# Tuning a minibinder against a Nitrososphaera lipid transport protein

The starting design is a 77-residue minibinder with three helices. Its target is an oligoketide cyclase/lipid transport protein from Nitrososphaera, or possibly one domain of it.

Target sequence: MTTINASRKVQAPLDRVWEIIADVDSEPKYYPGLNSVRNISTNGNVIEREVTVGFRNSHGKQTVMLNPKRSVEVIMREGVMTGKRTVTLTPLDGGTATKIDISWDIEVPGVPVLFRGNVKNNIAKGTEEALERIARATQ

Starting design: MDLLRELEEQLERAFEELERIAGSDSPRVQAYGNIFFNAYSSIDDDDDDDDEGEEEAFRMMIHLLQAMARRLRRRRR

Computed backbone of the complex, before any changes:
Amino acid sequence: MTTINASRKVQAPLDRVWEIIADVDSEPKYYPGLNSVRNISTNGNVIEREVTVGFRNSHGKQTVMLNPKRSVEVIMREGVMTGKRTVTLTPLDGGTATKIDISWDIEVPGVPVLFRGNVKNNIAKGTEEALERIARATQ
Amino acid sequence: MDLLRELEEQLERAFEELERIAGSDSPRVQAYGNIFFNAYSSIDDDDDDDDEGEEEAFRMMIHLLQAMARRLRRRRR
Repeated sequence: MTTINASRKVQAPLDRVWEIIADVDSEPKYYPGLNSVRNISTNGNVIEREVTVGFRNSHGKQTVMLNPKRSVEVIMREGVMTGKRTVTLTPLDGGTATKIDISWDIEVPGVPVLFRGNVKNNIAKGTEEALERIARATQ
Repeated sequence: MDLLRELEEQLERAFEELERIAGSDSPRVQAYGNIFFNAYSSIDDDDDDDDEGEEEAFRMMIHLLQAMARRLRRRRR
């Protein structure tokens, strides 16, 4: 089990940031290494989807849970990676800024032990890039 | 399937042996790791010929590491 965390303060109200992160169909625009998403079903704030990642063009199955104006959780059920990614929003500066926290709690059972460090480093770098892309989108 | 896992284990053992000889912080060991990771990550899981190409890649990587380890051992004699 591996934990990866990244945080960023953005100069935008929480509602504006929520508009960006709640549009989970657009996640390939923000996360390098996420190539495509295809929704299988939607029931309220719970989405079942299939994804394709850049690593070996592999496929995965995910459950996305929206907690409006608070968090987005992605449960990675099948594929190269299993576990959870959580994006959490916290209002700052009386509501003029927002803290975005991205947390991964994952295993990479589809990756040979030799290469697991490389994959984890790519996820960490990709998470920092995602924060930057999300910040730009709020502006 | 079972063959690919066996080859993965052989690759890991070959890499560990090279690390033992050259040191785990060796720039050469790190460079081999990065090159092999890039090759491994670019193999397309959706490719029609998936297992044969992956098998050949693993065998080539194993051979390269073993050859380097033999070269480094000779320098110790």

All structures and binding outcomes here are computed, and none has been measured.

The binder's first helix lays E8, L11, E12 and F15 along target residues P112 to L114. Its second helix sets F36, F37 and Y40 against a greasy patch around target F55 and F115. The acidic loop that follows meets target R56 and N57, and binder E54 reaches from the third helix to form a salt bridge with that arginine.

Each mutant is made from, and compared with, the best design so far, called the parent sequence.

1. First up are Y to M at position 40 and D to Q at position 44. Predicted call: much weaker binding. In the parent sequence, Y40 nestles among target F55, R56, P112 and F115, while D44 hydrogen-bonds to target N57. The mutant cannot be placed reliably on the target. Losing the ring is a plausible cause, though the changes are not separated.

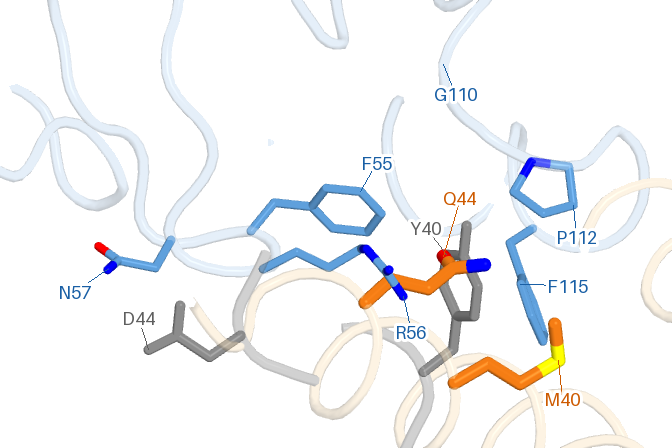
Y to M at position 40 and D to Q at position 44, overlaid on the parent pose near target F55, R56, N57 and F115, with old side chains gray, new ones orange and target residues blue. Each close-up shows one of several predicted models, with close polar atoms joined by dashes; the description keeps to bonds found in a majority of the models.

2. Substituting L to I at position 11 and E to M at position 12 reduces predicted affinity. I11 only grazes target L114, where leucine sat snugly, and position 12 shifts from target V113 to P112 and L114. Isoleucine branches closer to the backbone and may lack the reach, but either change could be responsible.

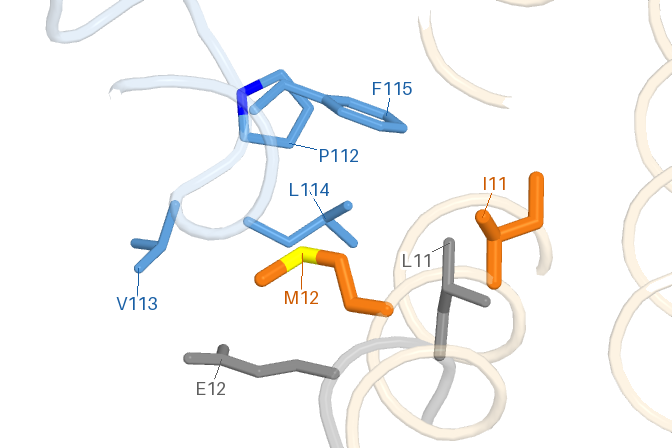
L to I at position 11 and E to M at position 12, beside target P112 to F115.

3. With the parent sequence as the baseline, D to E at position 48 keeps predicted affinity about level. Neither side chain makes lasting contact with the target, and the charge is the same. The change is not kept.

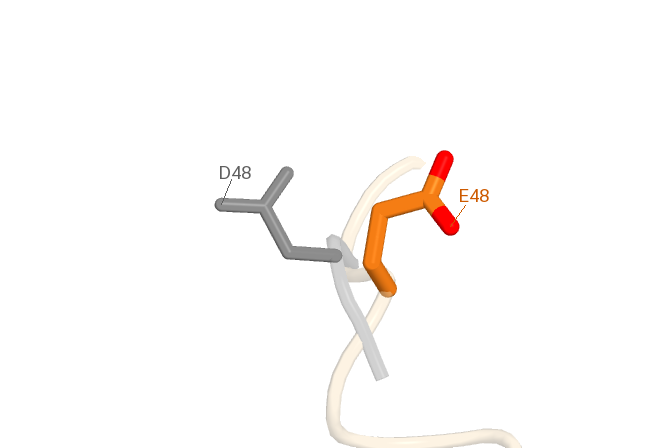
D to E at position 48, with no target residue near enough to draw.

4. The binder is modified by E to D at position 8 and F to Q at position 15, and its computed affinity falls. The shorter D8 loses touch with target P112. Q15 still meets target L114, but a polar amide is probably a poorer partner for leucine than a phenyl ring.

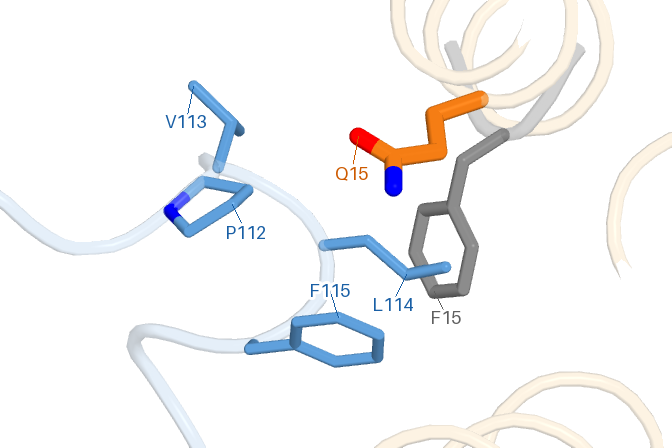
F to Q at position 15 near target P112 to F115, with the old binder overlaid on the new pose.

5. The mutant with S to A at position 41 is predicted to bind about as well as the parent sequence. Alanine still rests against target F55 and keeps the backbone-to-backbone hydrogen bond with target R56, so the hydroxyl seems dispensable. The parent sequence stays.

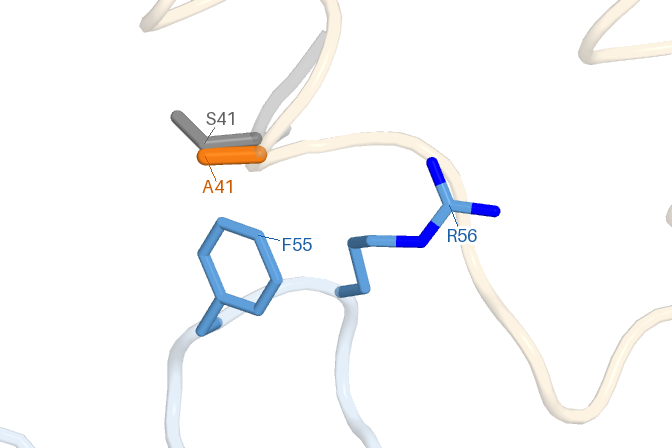
S to A at position 41, beside target F55 and R56.

6. Status of S to A at position 41 with D to A at position 44: predicted affinity improved. A41 keeps the serine's contacts, while A44 gives up the hydrogen bond to target N57. Contacts rearrange around target R56, which gains hydrogen bonds with the binder's Y40 and I43 backbone and closer contact with E54, but loses its salt bridge to binder D45. Since A41 alone is neutral, A44 probably drives the gain, by itself or with A41. Both are carried forward.

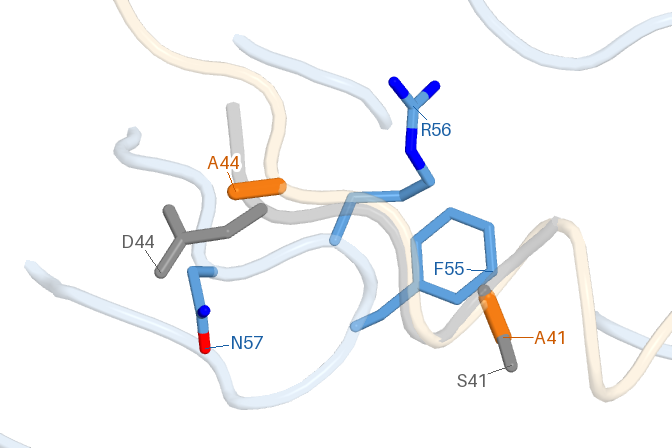
S to A at position 41 and D to A at position 44, beside target F55, R56 and N57.

7. Next come E to I at position 8 and N to D at position 34. Predicted call: weaker binding. I8 still touches target P112 and D34 still hydrogen-bonds to target N118, though binder E54 sits less closely against target R56. The contacts do little to explain the drop.

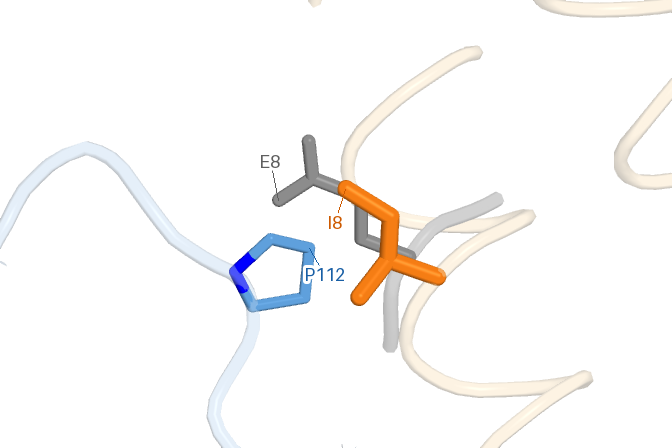
E to I at position 8, beside target P112.

8. The G to H substitution at position 33 enhances predicted affinity. Glycine only skims target F115. Histidine leans on target L114 and hydrogen-bonds to both its backbone and target N118. A flat ring with polar nitrogens seems well suited to a spot where greasy surface borders polar groups. H33 joins the parent sequence.

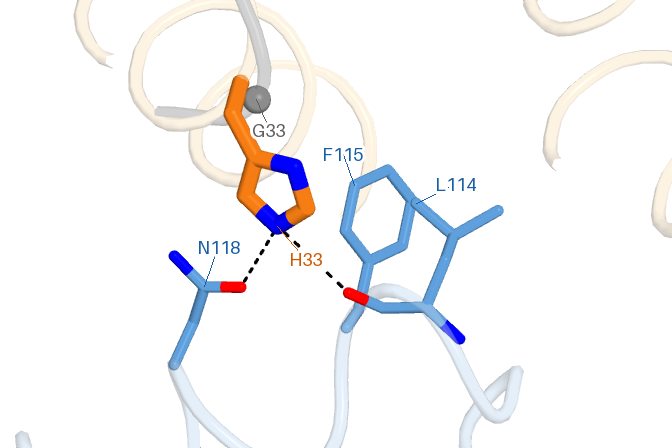
G to H at position 33, beside target L114, F115 and N118.

9. Against the parent sequence, L to V at position 18 with F to M at position 36 raises predicted affinity. Position 18 has no lasting target contact either way. M36 keeps the contact with target F115, which binder L11 and H33 now reach too. Flexible methionine may let its neighbors settle closer, though V18 could also adjust the fold. Both changes are kept.

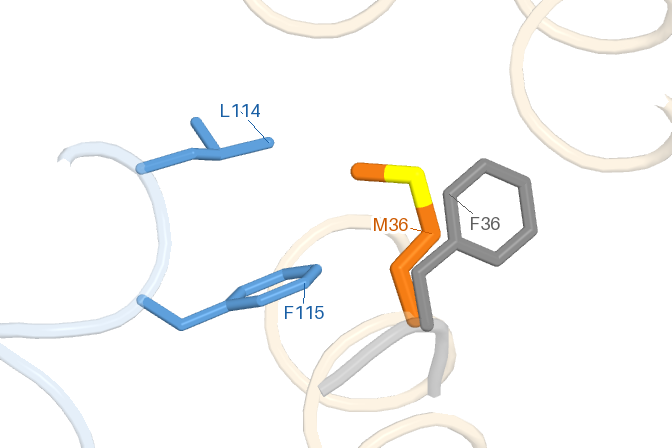
F to M at position 36, beside target L114 and F115.

10. The binder is altered by R to E at position 28, and its modelled affinity falls sharply. R28 has no stable contact with the target, yet the mutant yields no trustworthy pose, so contacts cannot explain this. Reversing a charge in an already acidic binder may unsettle its fold or its long-range electrostatics.

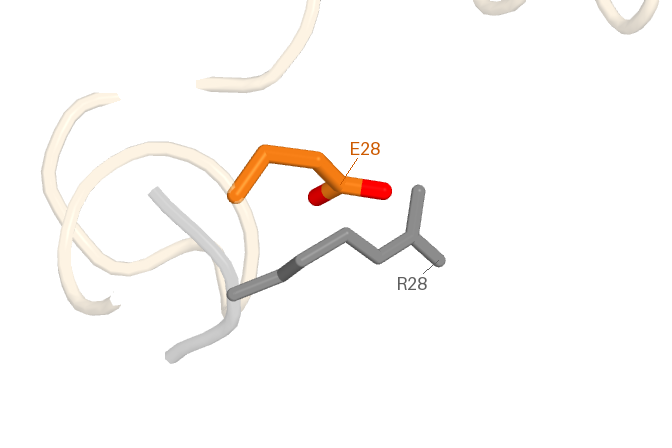
R to E at position 28, overlaid on the parent pose, with no target residue near enough to draw.

11. The mutant with E to I at position 8 and M to F at position 36 is predicted to be a worse binder than the parent sequence. Both positions keep their partners, but binder L11 and H33 lose target F115. That fits the idea that methionine makes room for them, although I8 clouds the comparison.

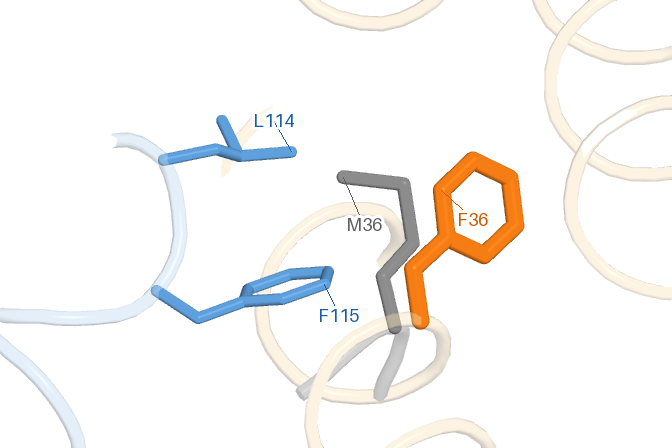
M to F at position 36, beside target L114 and F115.

12. Status of E to I at position 8 with D to P at position 45: predicted affinity diminished. I8 stays on target P112. P45 still touches target R56, but their backbone hydrogen bond is gone, probably because proline has no amide hydrogen to donate. New hydrogen bonds from binder E12 and S42 apparently do not compensate.

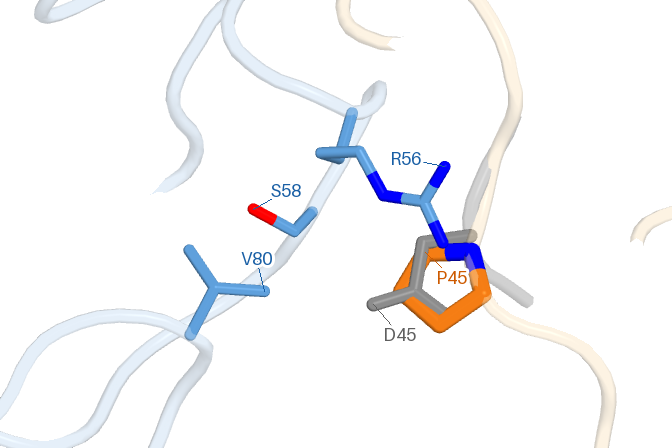
D to P at position 45, beside target R56, S58 and V80.

13. Now take I to T at position 43 and D to E at position 48. Predicted call: reduced binding. T43 keeps its backbone hydrogen bond to target R56, and E48 stays off the interface. However, binder L11 loses target F115, and binder E54 loosens against target R56. Threonine is the likelier cause, since E48 is neutral in mutant 3.

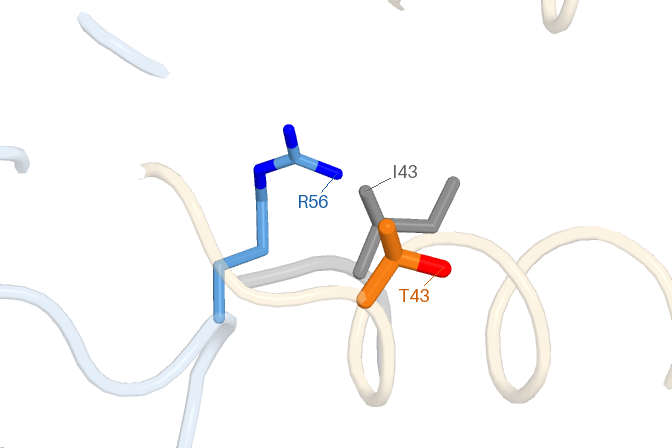
I to T at position 43, beside target R56.

14. Substituting E to D at position 8 and F to G at position 37 greatly reduces predicted affinity, leaving no dependable pose. In the parent sequence, E8 touches target P112, and F37 fills the space among target F55, F115, N118 and V119. Glycine would empty that space and weaken the helix, making it the main suspect.

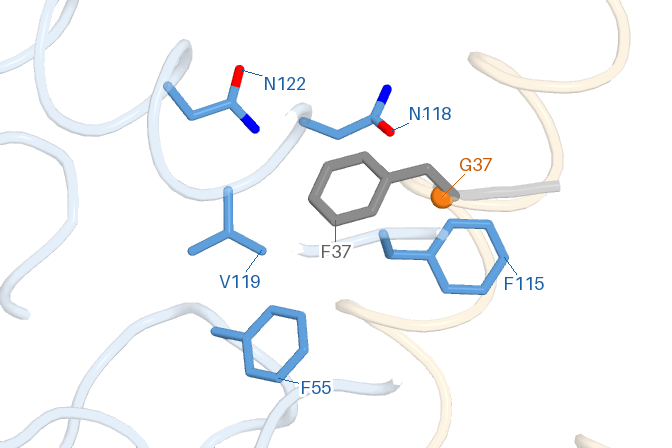
F to G at position 37, among target F55, F115, N118, V119 and N122.

15. Relative to the parent sequence, I to V at position 43 with E to G at position 54 lowers predicted affinity steeply. V43 retains the backbone hydrogen bond to target R56, but binder G54 loses all steady contact with that arginine, including the salt bridge. The lost charge pair and a floppier helix are likely causes, though valine may contribute.

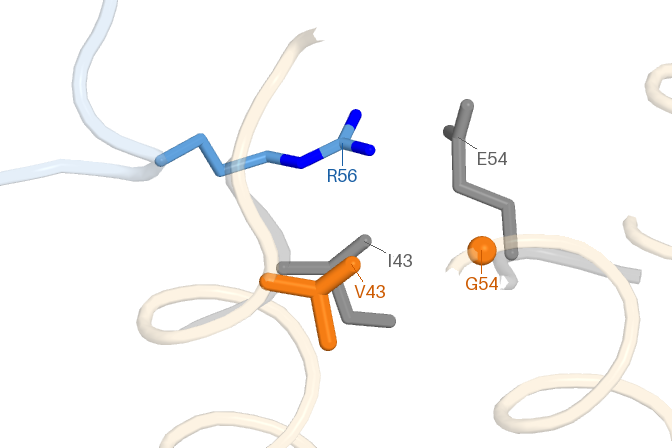
I to V at position 43 and E to G at position 54, beside target R56.

16. The binder is modified by I to T at position 43 alone, and its predicted affinity falls. As in mutant 13, the backbone bond to target R56 survives while binder L11 and E54 lose packing contacts. Threonine is therefore enough to cause a drop, perhaps because a larger, nonpolar side chain braces the loop.

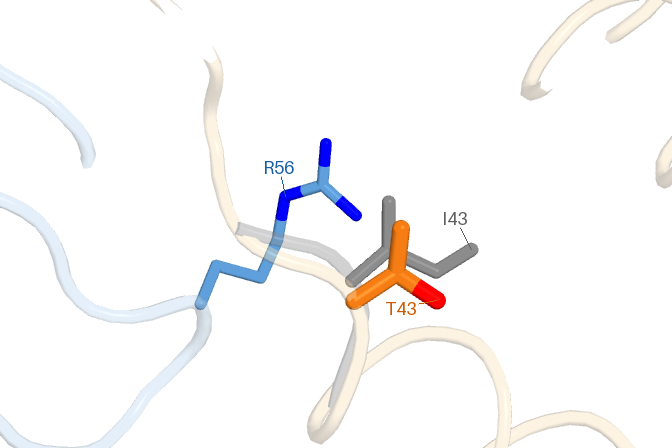
I to T at position 43, with target R56.

17. The mutant with E to D at position 8 and E to P at position 12 is modelled as a far worse binder. D8 adds contact with target V113, including a hydrogen bond to its backbone, and position 12 remains marginal. Meanwhile, binder H33 loses target F115, and the Y40 backbone loses its bond to target R56. Proline may distort the first helix and shift the interface.

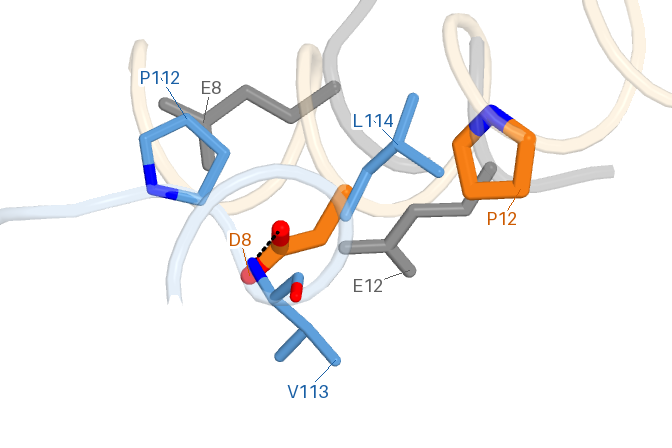
E to D at position 8 and E to P at position 12, beside target P112, V113 and L114.

18. Status of D to P at position 45 alone: predicted affinity diminished. As in mutant 12, target R56 loses its backbone bond to this position, a hydrogen bond to binder Y40 and close packing with binder E54. Proline thus seems to disturb the arginine's wider network without help from I8.

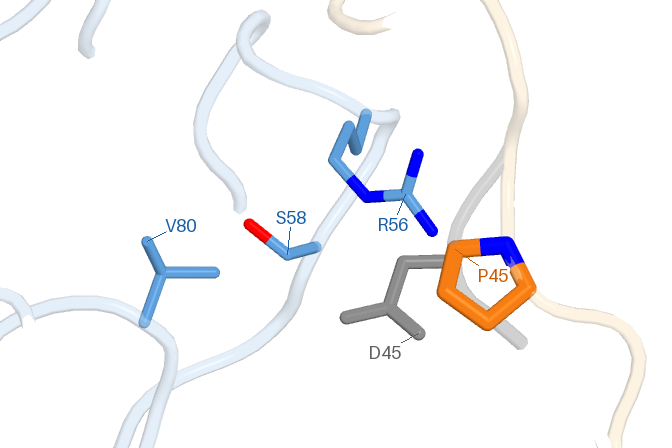
D to P at position 45, with target R56, S58 and V80.

19. Consider H to L at position 33 and Y to V at position 40. Predicted call: much weaker binding. No credible pose emerges. Leucine cannot make histidine's hydrogen bonds to target L114 and N118, and valine is probably too small to span target F55, R56, P112 and F115 as tyrosine does. Either loss could matter.

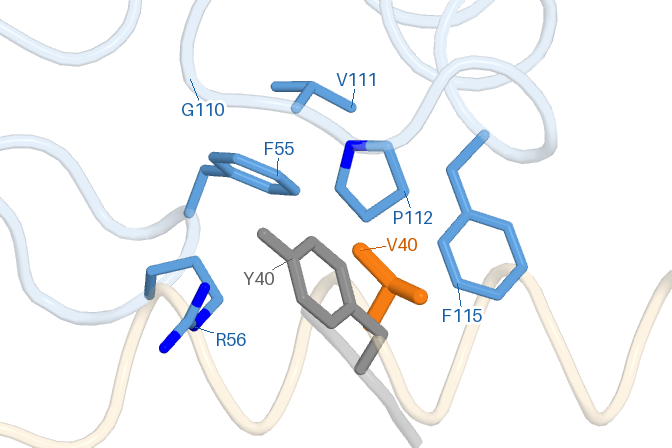
Y to V at position 40, overlaid on the parent pose near target F55, R56, P112 and F115.

The best design overall is mutant 9, predicted to bind far better than the start, with a confidently modelled interface. It carries L to V at position 18, G to H at position 33, F to M at position 36, S to A at position 41 and D to A at position 44.

Final design: MDLLRELEEQLERAFEEVERIAGSDSPRVQAYHNIMFNAYASIADDDDDDDEGEEEAFRMMIHLLQAMARRLRRRRR

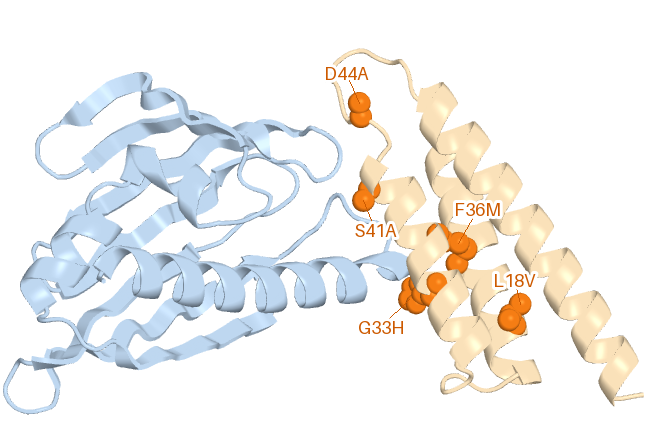
The final complex, with the target pale blue, the binder pale orange and side chains that differ from the start as orange spheres.

So what does this target want? The predictions favor covering its greasy patch of F55, P112, L114 and F115. Aromatic rings at binder positions 37 and 40 sit at the center, supported by nonpolar L11 and F15 and by flexible M36, which is favored together with V18. At position 33, histidine adds both packing and hydrogen bonds.

They also favor cradling target R56 with binder backbone groups at positions 40, 41, 43 and 45, plus an acidic side chain at 54. Alanine serves at 41 and 44, and hydrogen bonds to target N57 appear expendable.

The clearest things to avoid, each predicted to hurt on its own, are proline at binder position 45, threonine at 43 and glutamate at 28. Paired changes also argue against proline at 12, glycine at 37 or 54, and losing the ring at 40.